# Fitting a minibinder to a PRC-barrel domain

How do you grip a surface where greasy side chains alternate with charged ones? This site on a PRC-barrel domain-containing protein from Bacillota has a strand of interleaved isoleucines and aspartates, flanked by loops and short helices. A binder has to cover the nonpolar parts without leaving buried polar groups short of partners.

The target sequence is: MLKISELRLHDVINVIDGKRLGMIRDIDIDVETGRVKSIILPGNTRFFNFLTKNEEVVVPWEKIVKIGVDVILVELSSTSQLQLK

The starting minibinder, 68 residues long, is: PNKPRIITLKKLESMTIEQLKELAEQSMRRFPDWKKIMRETKKDPGKLLGEGGLLYIIFEIIEEKENQ

Structure prediction before any mutation:
Amino acid sequence: MLKISELRLHDVINVIDGKRLGMIRDIDIDVETGRVKSIILPGNTRFFNFLTKNEEVVVPWEKIVKIGVDVILVELSSTSQLQLK
Amino acid sequence: PNKPRIITLKKLESMTIEQLKELAEQSMRRFPDWKKIMRETKKDPGKLLGEGGLLYIIFEIIEEKENQ
Repeated sequence: MLKISELRLHDVINVIDGKRLGMIRDIDIDVETGRVKSIILPGNTRFFNFLTKNEEVVVPWEKIVKIGVDVILVELSSTSQLQLK
Repeated sequence: PNKPRIITLKKLESMTIEQLKELAEQSMRRFPDWKKIMRETKKDPGKLLGEGGLLYIIFEIIEEKENQ
């Protein structure tokens, strides 16, 4: 059973390069379909040096590989594919 | 599809239980199968991202607020 408070504590890991992207800052949900559109990661997480403190990373739901017990696996082709706010 | 209306998890977490129940009622009217979806989502977290994601999140937030 997955609780929302526990989901927020999951590390998000990019399976392409093994980088830890941080934890969910927010989730965008489409009210009309009831489906999650994307997860939002903090831009102030400095896993490389190309993200700035005030930018958020948007991961579309199509790129989410698995929501596991303690991690969320995503598939981003490279960190240059990250969508910035 | 037309311009989608987006709500965020932070917005949902800031709402009162009464506001969340009102939103859930609107969503249940749109998705008559919501009871089945909720049962299946409880068994498989990957379905959180599917059709019942909004309702699952709403009910989980309500439960958490009631248990705090």

Every structure here is modeled, and every verdict on binding is a prediction drawn from the modeled interface, with nothing measured. Each candidate is built from and compared with the template, meaning the best design so far.

## The fourth helix and the target's N-terminus

Once Q26Y+E60D is made, the predicted interaction with the target is strengthened. In the binder's second helix, Q26 has no lasting partner, whereas the larger Y26 rests against target V31. In the fourth helix, D60 keeps the glutamate's contact with target I4, adds a hydrogen bond to that residue's backbone and also meets target K3. Either the added nonpolar cover or the shorter acid could be responsible. Both mutations enter the template.

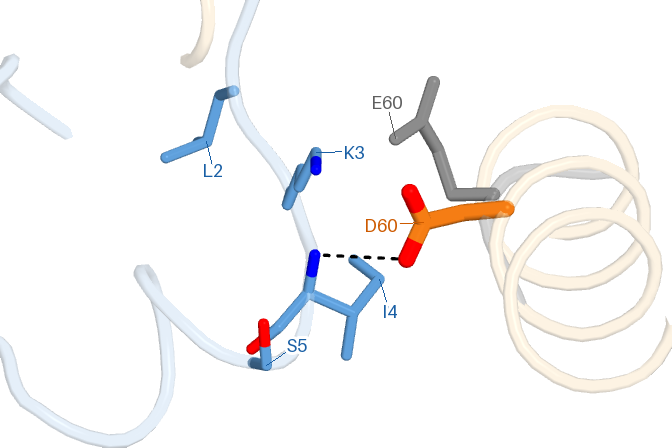
E60D beside target L2, K3, I4 and S5, with the old side chain in gray, the new one in orange and target residues in blue. These views use one predicted model apiece and draw its polar contacts as dashes; the text follows the consensus of the predictions, so the two can differ.

In this model, L54S+Y56F appears to leave the binder worse at binding the target. Binder L54 lies against target I29, V31 and G34. The small, polar serine keeps the backbone hydrogen bond to G34 but loses the two hydrophobic partners. Phenylalanine at binder position 56 lacks the hydroxyl that bonds to the backbone of target L2, and it shifts to target I4. Both losses are plausible costs, and the template stays as it is.

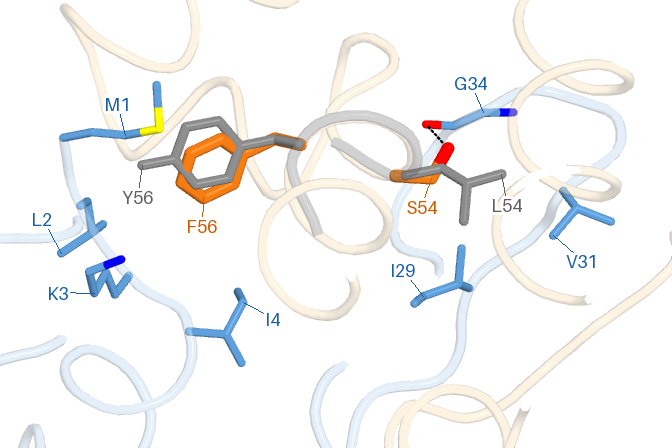
L54S+Y56F with target M1 through I4, I29, V31 and G34.

The predicted effect of Y56K on binding is neutral. Lysine gives up the ring's packing against target L2 but still donates a hydrogen bond to its backbone. This suggests that a donor with enough reach matters more here than an aromatic ring. With nothing gained, the template keeps Y56.

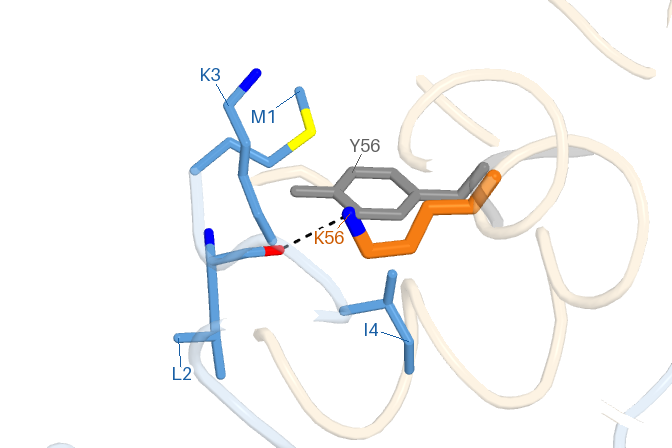
Y56K next to target M1, L2, K3 and I4.

## The paired strands and the nearby hydrophobic patch

According to the prediction, R5W+L9Y makes the binder no better or worse at holding the target. These positions flank the binder's strand. W5 retains the backbone hydrogen bond with target V31 and also leans on that residue. Y9, like leucine, sits among target I4, R8 and I27 and bonds through its backbone to target D26 and I27. Main-chain bonds can survive a change of side chain, which may explain the tolerance. Neither mutation is kept.

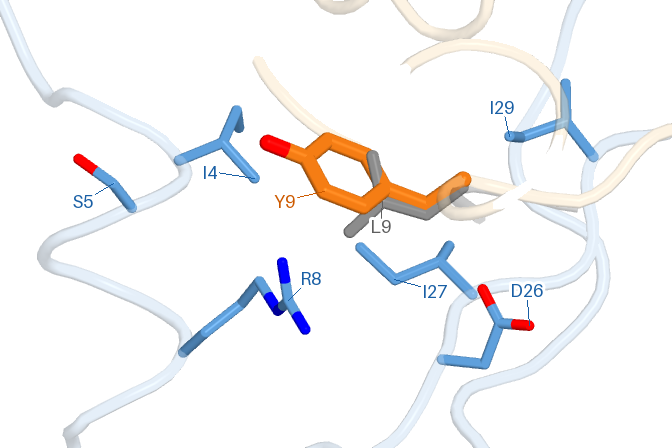
L9Y among target I4, S5, R8, D26, I27 and I29.

Applied to the template, L54R is predicted to disfavor binding. Arginine preserves the backbone bond to target G34 but loses leucine's contacts with target I29 and V31. This mutation comes alone, so the penalty traces to binder position 54, probably because a flexible, charged side chain covers that patch poorly. Leucine stays.

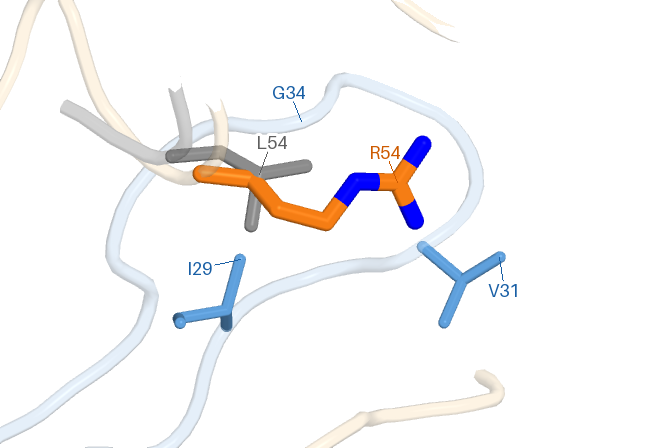
L54R opposite target I29, V31 and G34.

Once K42I+L54G is made, the modeled interaction is undermined. With no side chain, binder G54 retains only the backbone bond to target G34. In the binder's third helix, I42 merely grazes target M1, which lysine lay against. A new salt bridge from binder R5 to target D30 does not rescue the candidate, and it is dropped. The exposed patch is a likely cause, though K42I may contribute.

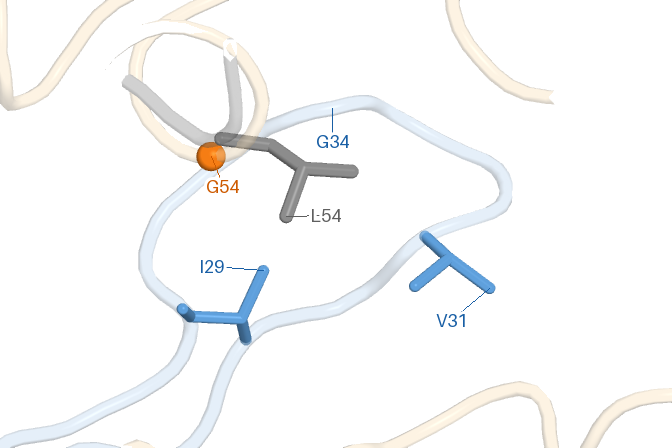
L54G with target I29, V31 and G34.

## Along the fourth helix and across to the strand

Y56F+D60E appears, in this model, to make the binder worse at binding. Binder F56 moves against target M1 and loses both the packing and the hydrogen bond with target L2. Binder E60 keeps the aspartate's contacts with target K3 and I4. The missing hydroxyl is the more visible explanation and fits the tolerance for lysine at 56, but the longer acid cannot be cleared of blame. The template is unchanged.

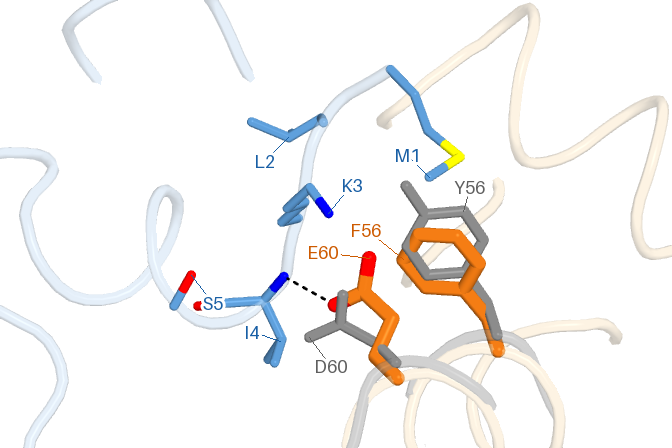
Y56F+D60E alongside target M1 through S5.

The computed effect of I7S+E64L on binding is negative. In the binder's strand, S7 still pairs with the backbone of target I29 but no longer covers target V31 as isoleucine does. Binder position 64 only brushes target S5, whether it is glutamate or leucine. That points toward lost nonpolar contact at position 7, without isolating it. Neither mutation goes forward.

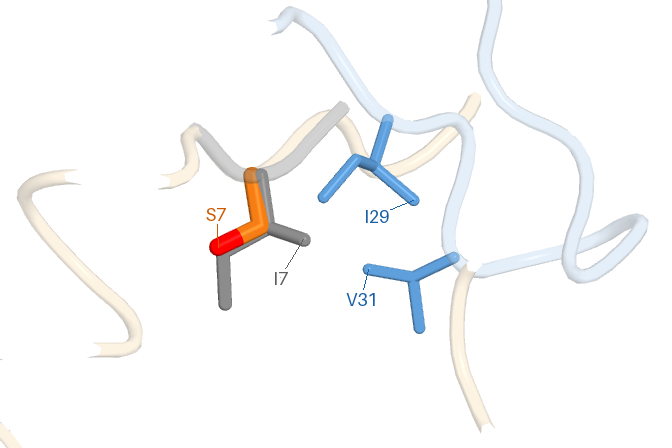
I7S beside target I29 and V31.

According to the prediction, Y26V+L48H leaves the binder's hold about the same, so the template stands. Binder V26 loses the tyrosine's contact with target V31. Binder L48 only skims target L2, L7, V36 and I67, and histidine finds no regular partner. The ring at position 26 therefore looks dispensable, at least in this pairing.

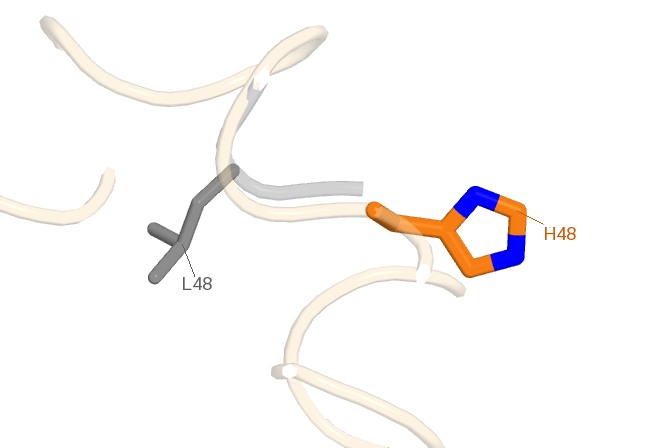
L48H, with the old binder laid onto the new pose and no target residue close enough to draw.

Applied to the template, L48V+L54H disfavors binding in the model. Binder V48 sits clear of the target. Binder H54 adds a hydrogen bond to the backbone of target G34 but loses touch with target I29 and V31, as serine, arginine and glycine do. The extra polar bond seems not to repay that loss, and the pair is set aside.

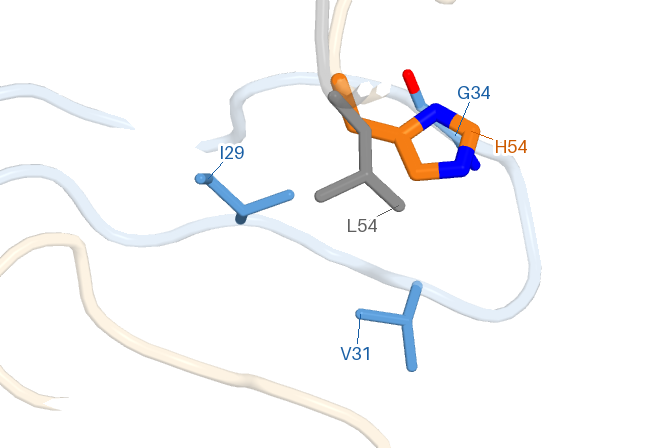
L54H facing target I29, V31 and G34.

Once L48F+D60A is made, the predicted interaction is preserved at the template's level. Even a large ring at binder position 48 fails to settle on the target. Binder A60 still touches target I4 but gives up the hydrogen bond to its backbone and the contact with target K3. Meanwhile binder E64 picks up bonds to the backbone of target I4 and S5, so a neighboring acid may be filling in. The template retains L48 and D60.

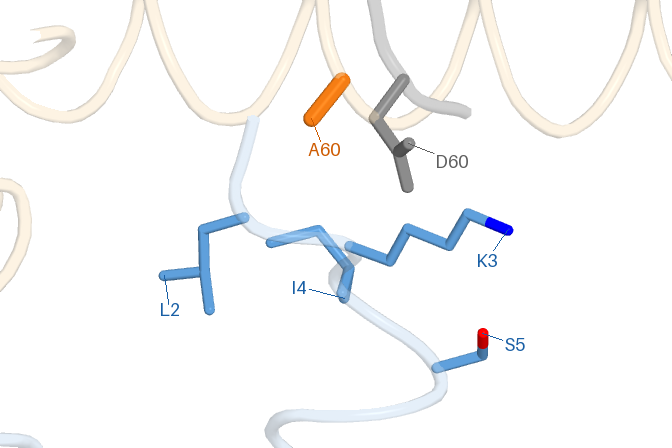
D60A near target L2, K3, I4 and S5.

## The charged rim

In this model, E13K+G50M appears to leave the binder worse at binding the target. In the binder's first helix, E13 forms a salt bridge with target R8, and lysine replaces that attraction with neighboring positive charges. Binder M50 reaches target V36, W61, I64 and I67, far more than glycine touches. Repulsion may outweigh the new packing, or methionine may itself disturb the fit. Both are left behind.

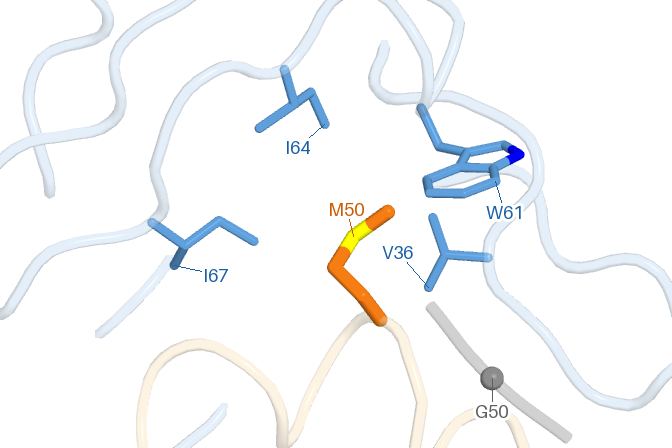
G50M with target V36, W61, I64 and I67, the old binder laid onto the new pose.

The predicted effect of K3W+E63D on binding is positive. Binder E63 hardly reaches target M1, while D63 forms a salt bridge with target K3. The charge is the same, so the shorter side chain presumably places it better. In the binder's own N-terminal loop, W3 makes only glancing contact with target V31, where lysine had no regular partner, but nearby binder R5 gains a salt bridge with target D30. The credit cannot be divided, and both mutations join the template.

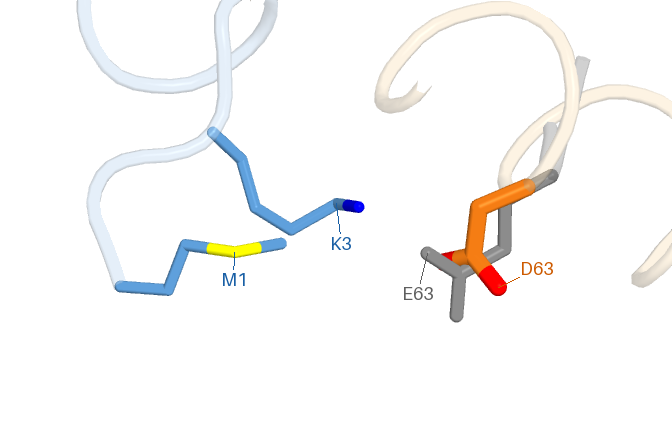
E63D with target M1 and K3.

## The surface around target W61

According to the prediction, L49S+L54H makes the binder no better or worse at holding the target. Binder S49 stays against target W61, loses target V36 and I67, and gains a backbone hydrogen bond to target R35, while binder L48 takes over at V36. Binder H54 again adds a bond to target G34, but this time it also keeps contact with target I29. That may be why histidine is tolerated in this setting. The pair is not adopted.

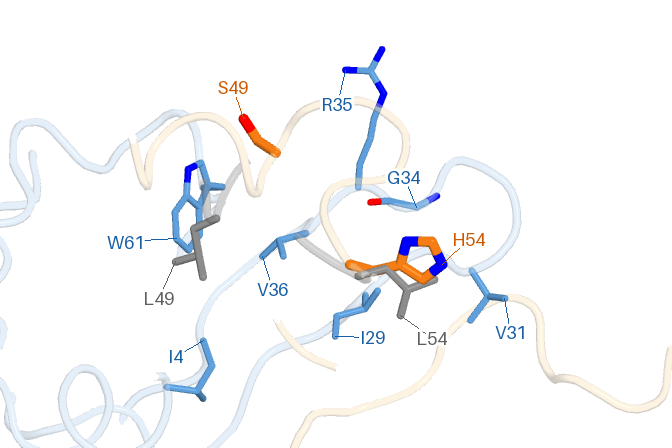
L49S+L54H among target I4, I29, V31, G34, R35, V36 and W61.

Applied to the template, G46K is predicted to favor binding. Near the start of the binder's fourth helix, glycine scarcely meets target W61 and I67. Lysine lies along target W61, I64 and I67, bonds through its own backbone to W61 and donates a hydrogen bond to the backbone of I64. Binder L49 also gains a backbone bond with target V36. Lysine seems to suit this spot because its hydrocarbon stem can cover nonpolar surface while its amino tip finds a carbonyl. This lone mutation enters the template.

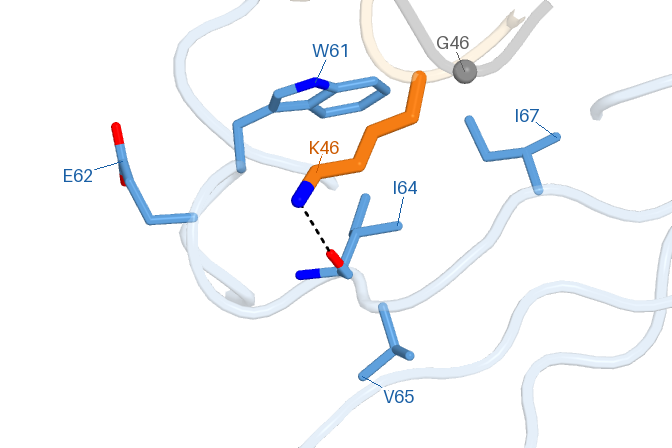
G46K against target W61, E62, I64, V65 and I67.

## The loop around target E32

Once R5K+F31H is made, the modeled interaction is preserved. Binder K5 keeps the backbone bond with target V31 but loses the salt bridge that arginine makes with target E32 in this template. In another binder loop, H31 stays against target T33 and trades phenylalanine's packing on target E32 for a hydrogen bond to its backbone. The changes could offset each other or both be minor, and neither is kept.

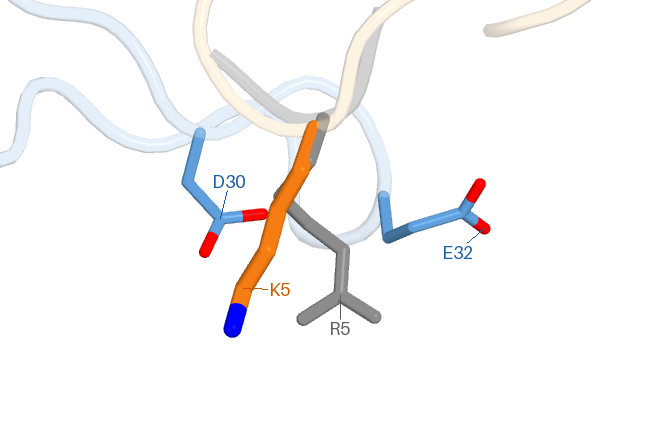
R5K, from the R5K+F31H candidate, beside target D30 and E32.

In this model, R5K alone appears to leave the binder no better or worse at binding. The salt bridge to target E32 again disappears, and the backbone bond with target V31 again holds. Histidine at binder position 31 is thus not needed as compensation, and the bridge probably contributes little. The template keeps R5.

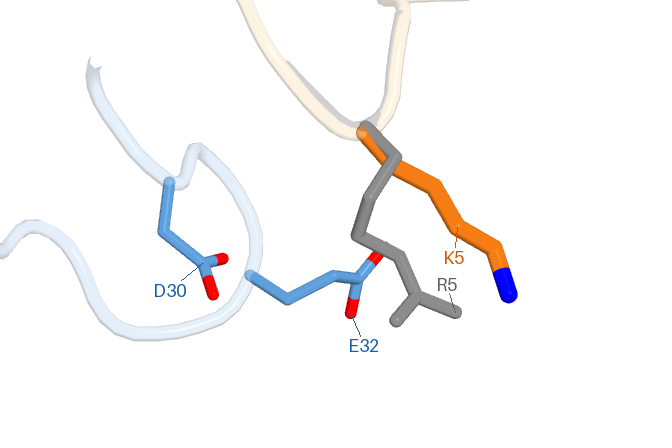
R5K alone, with target D30 and E32.

## What this target wants from a binder

The best design of the series carries K3W+Q26Y+G46K+E60D+E63D. It is predicted to bind far better than the start, and its interface is modeled with confidence.

Its sequence is: PNWPRIITLKKLESMTIEQLKELAEYSMRRFPDWKKIMRETKKDPKKLLGEGGLLYIIFDIIDEKENQ

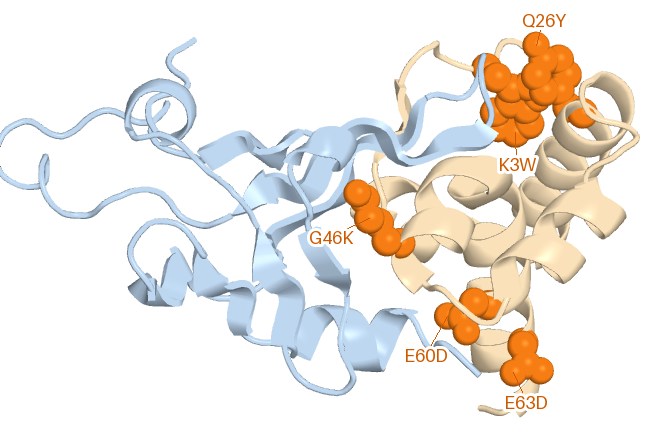
The whole final complex, with the target in pale blue, the binder in pale orange and side chains that differ from the start as orange spheres.

The predictions favor a framework of backbone hydrogen bonds backed by nonpolar side chains. Binder positions 5, 7, 9 and 10 run along target D26 to V31, while 53 and 54 bond to target G34. Isoleucine suits position 7 and leucine suits 54. Every candidate that loses the contact between position 54 and target I29 fares worse, so small or charged residues there are best avoided, and histidine depends on its setting.

Around that core, the predictions favor well-placed polar groups. Lysine at binder position 46, spanning target W61, I64 and I67, is the one gain traced to a single mutation. Position 56 appears to need a hydrogen bond donor for the backbone of target L2, which argues against phenylalanine. Aspartates at 60 and 63 suit target K3, although each arrives with a second mutation. An acid at 13 complements target R8, making a positive charge there a poor bet. Binder positions 5, 9, 26, 31 and 48 look more forgiving, since each accepts another side chain in at least one candidate with little change in predicted binding.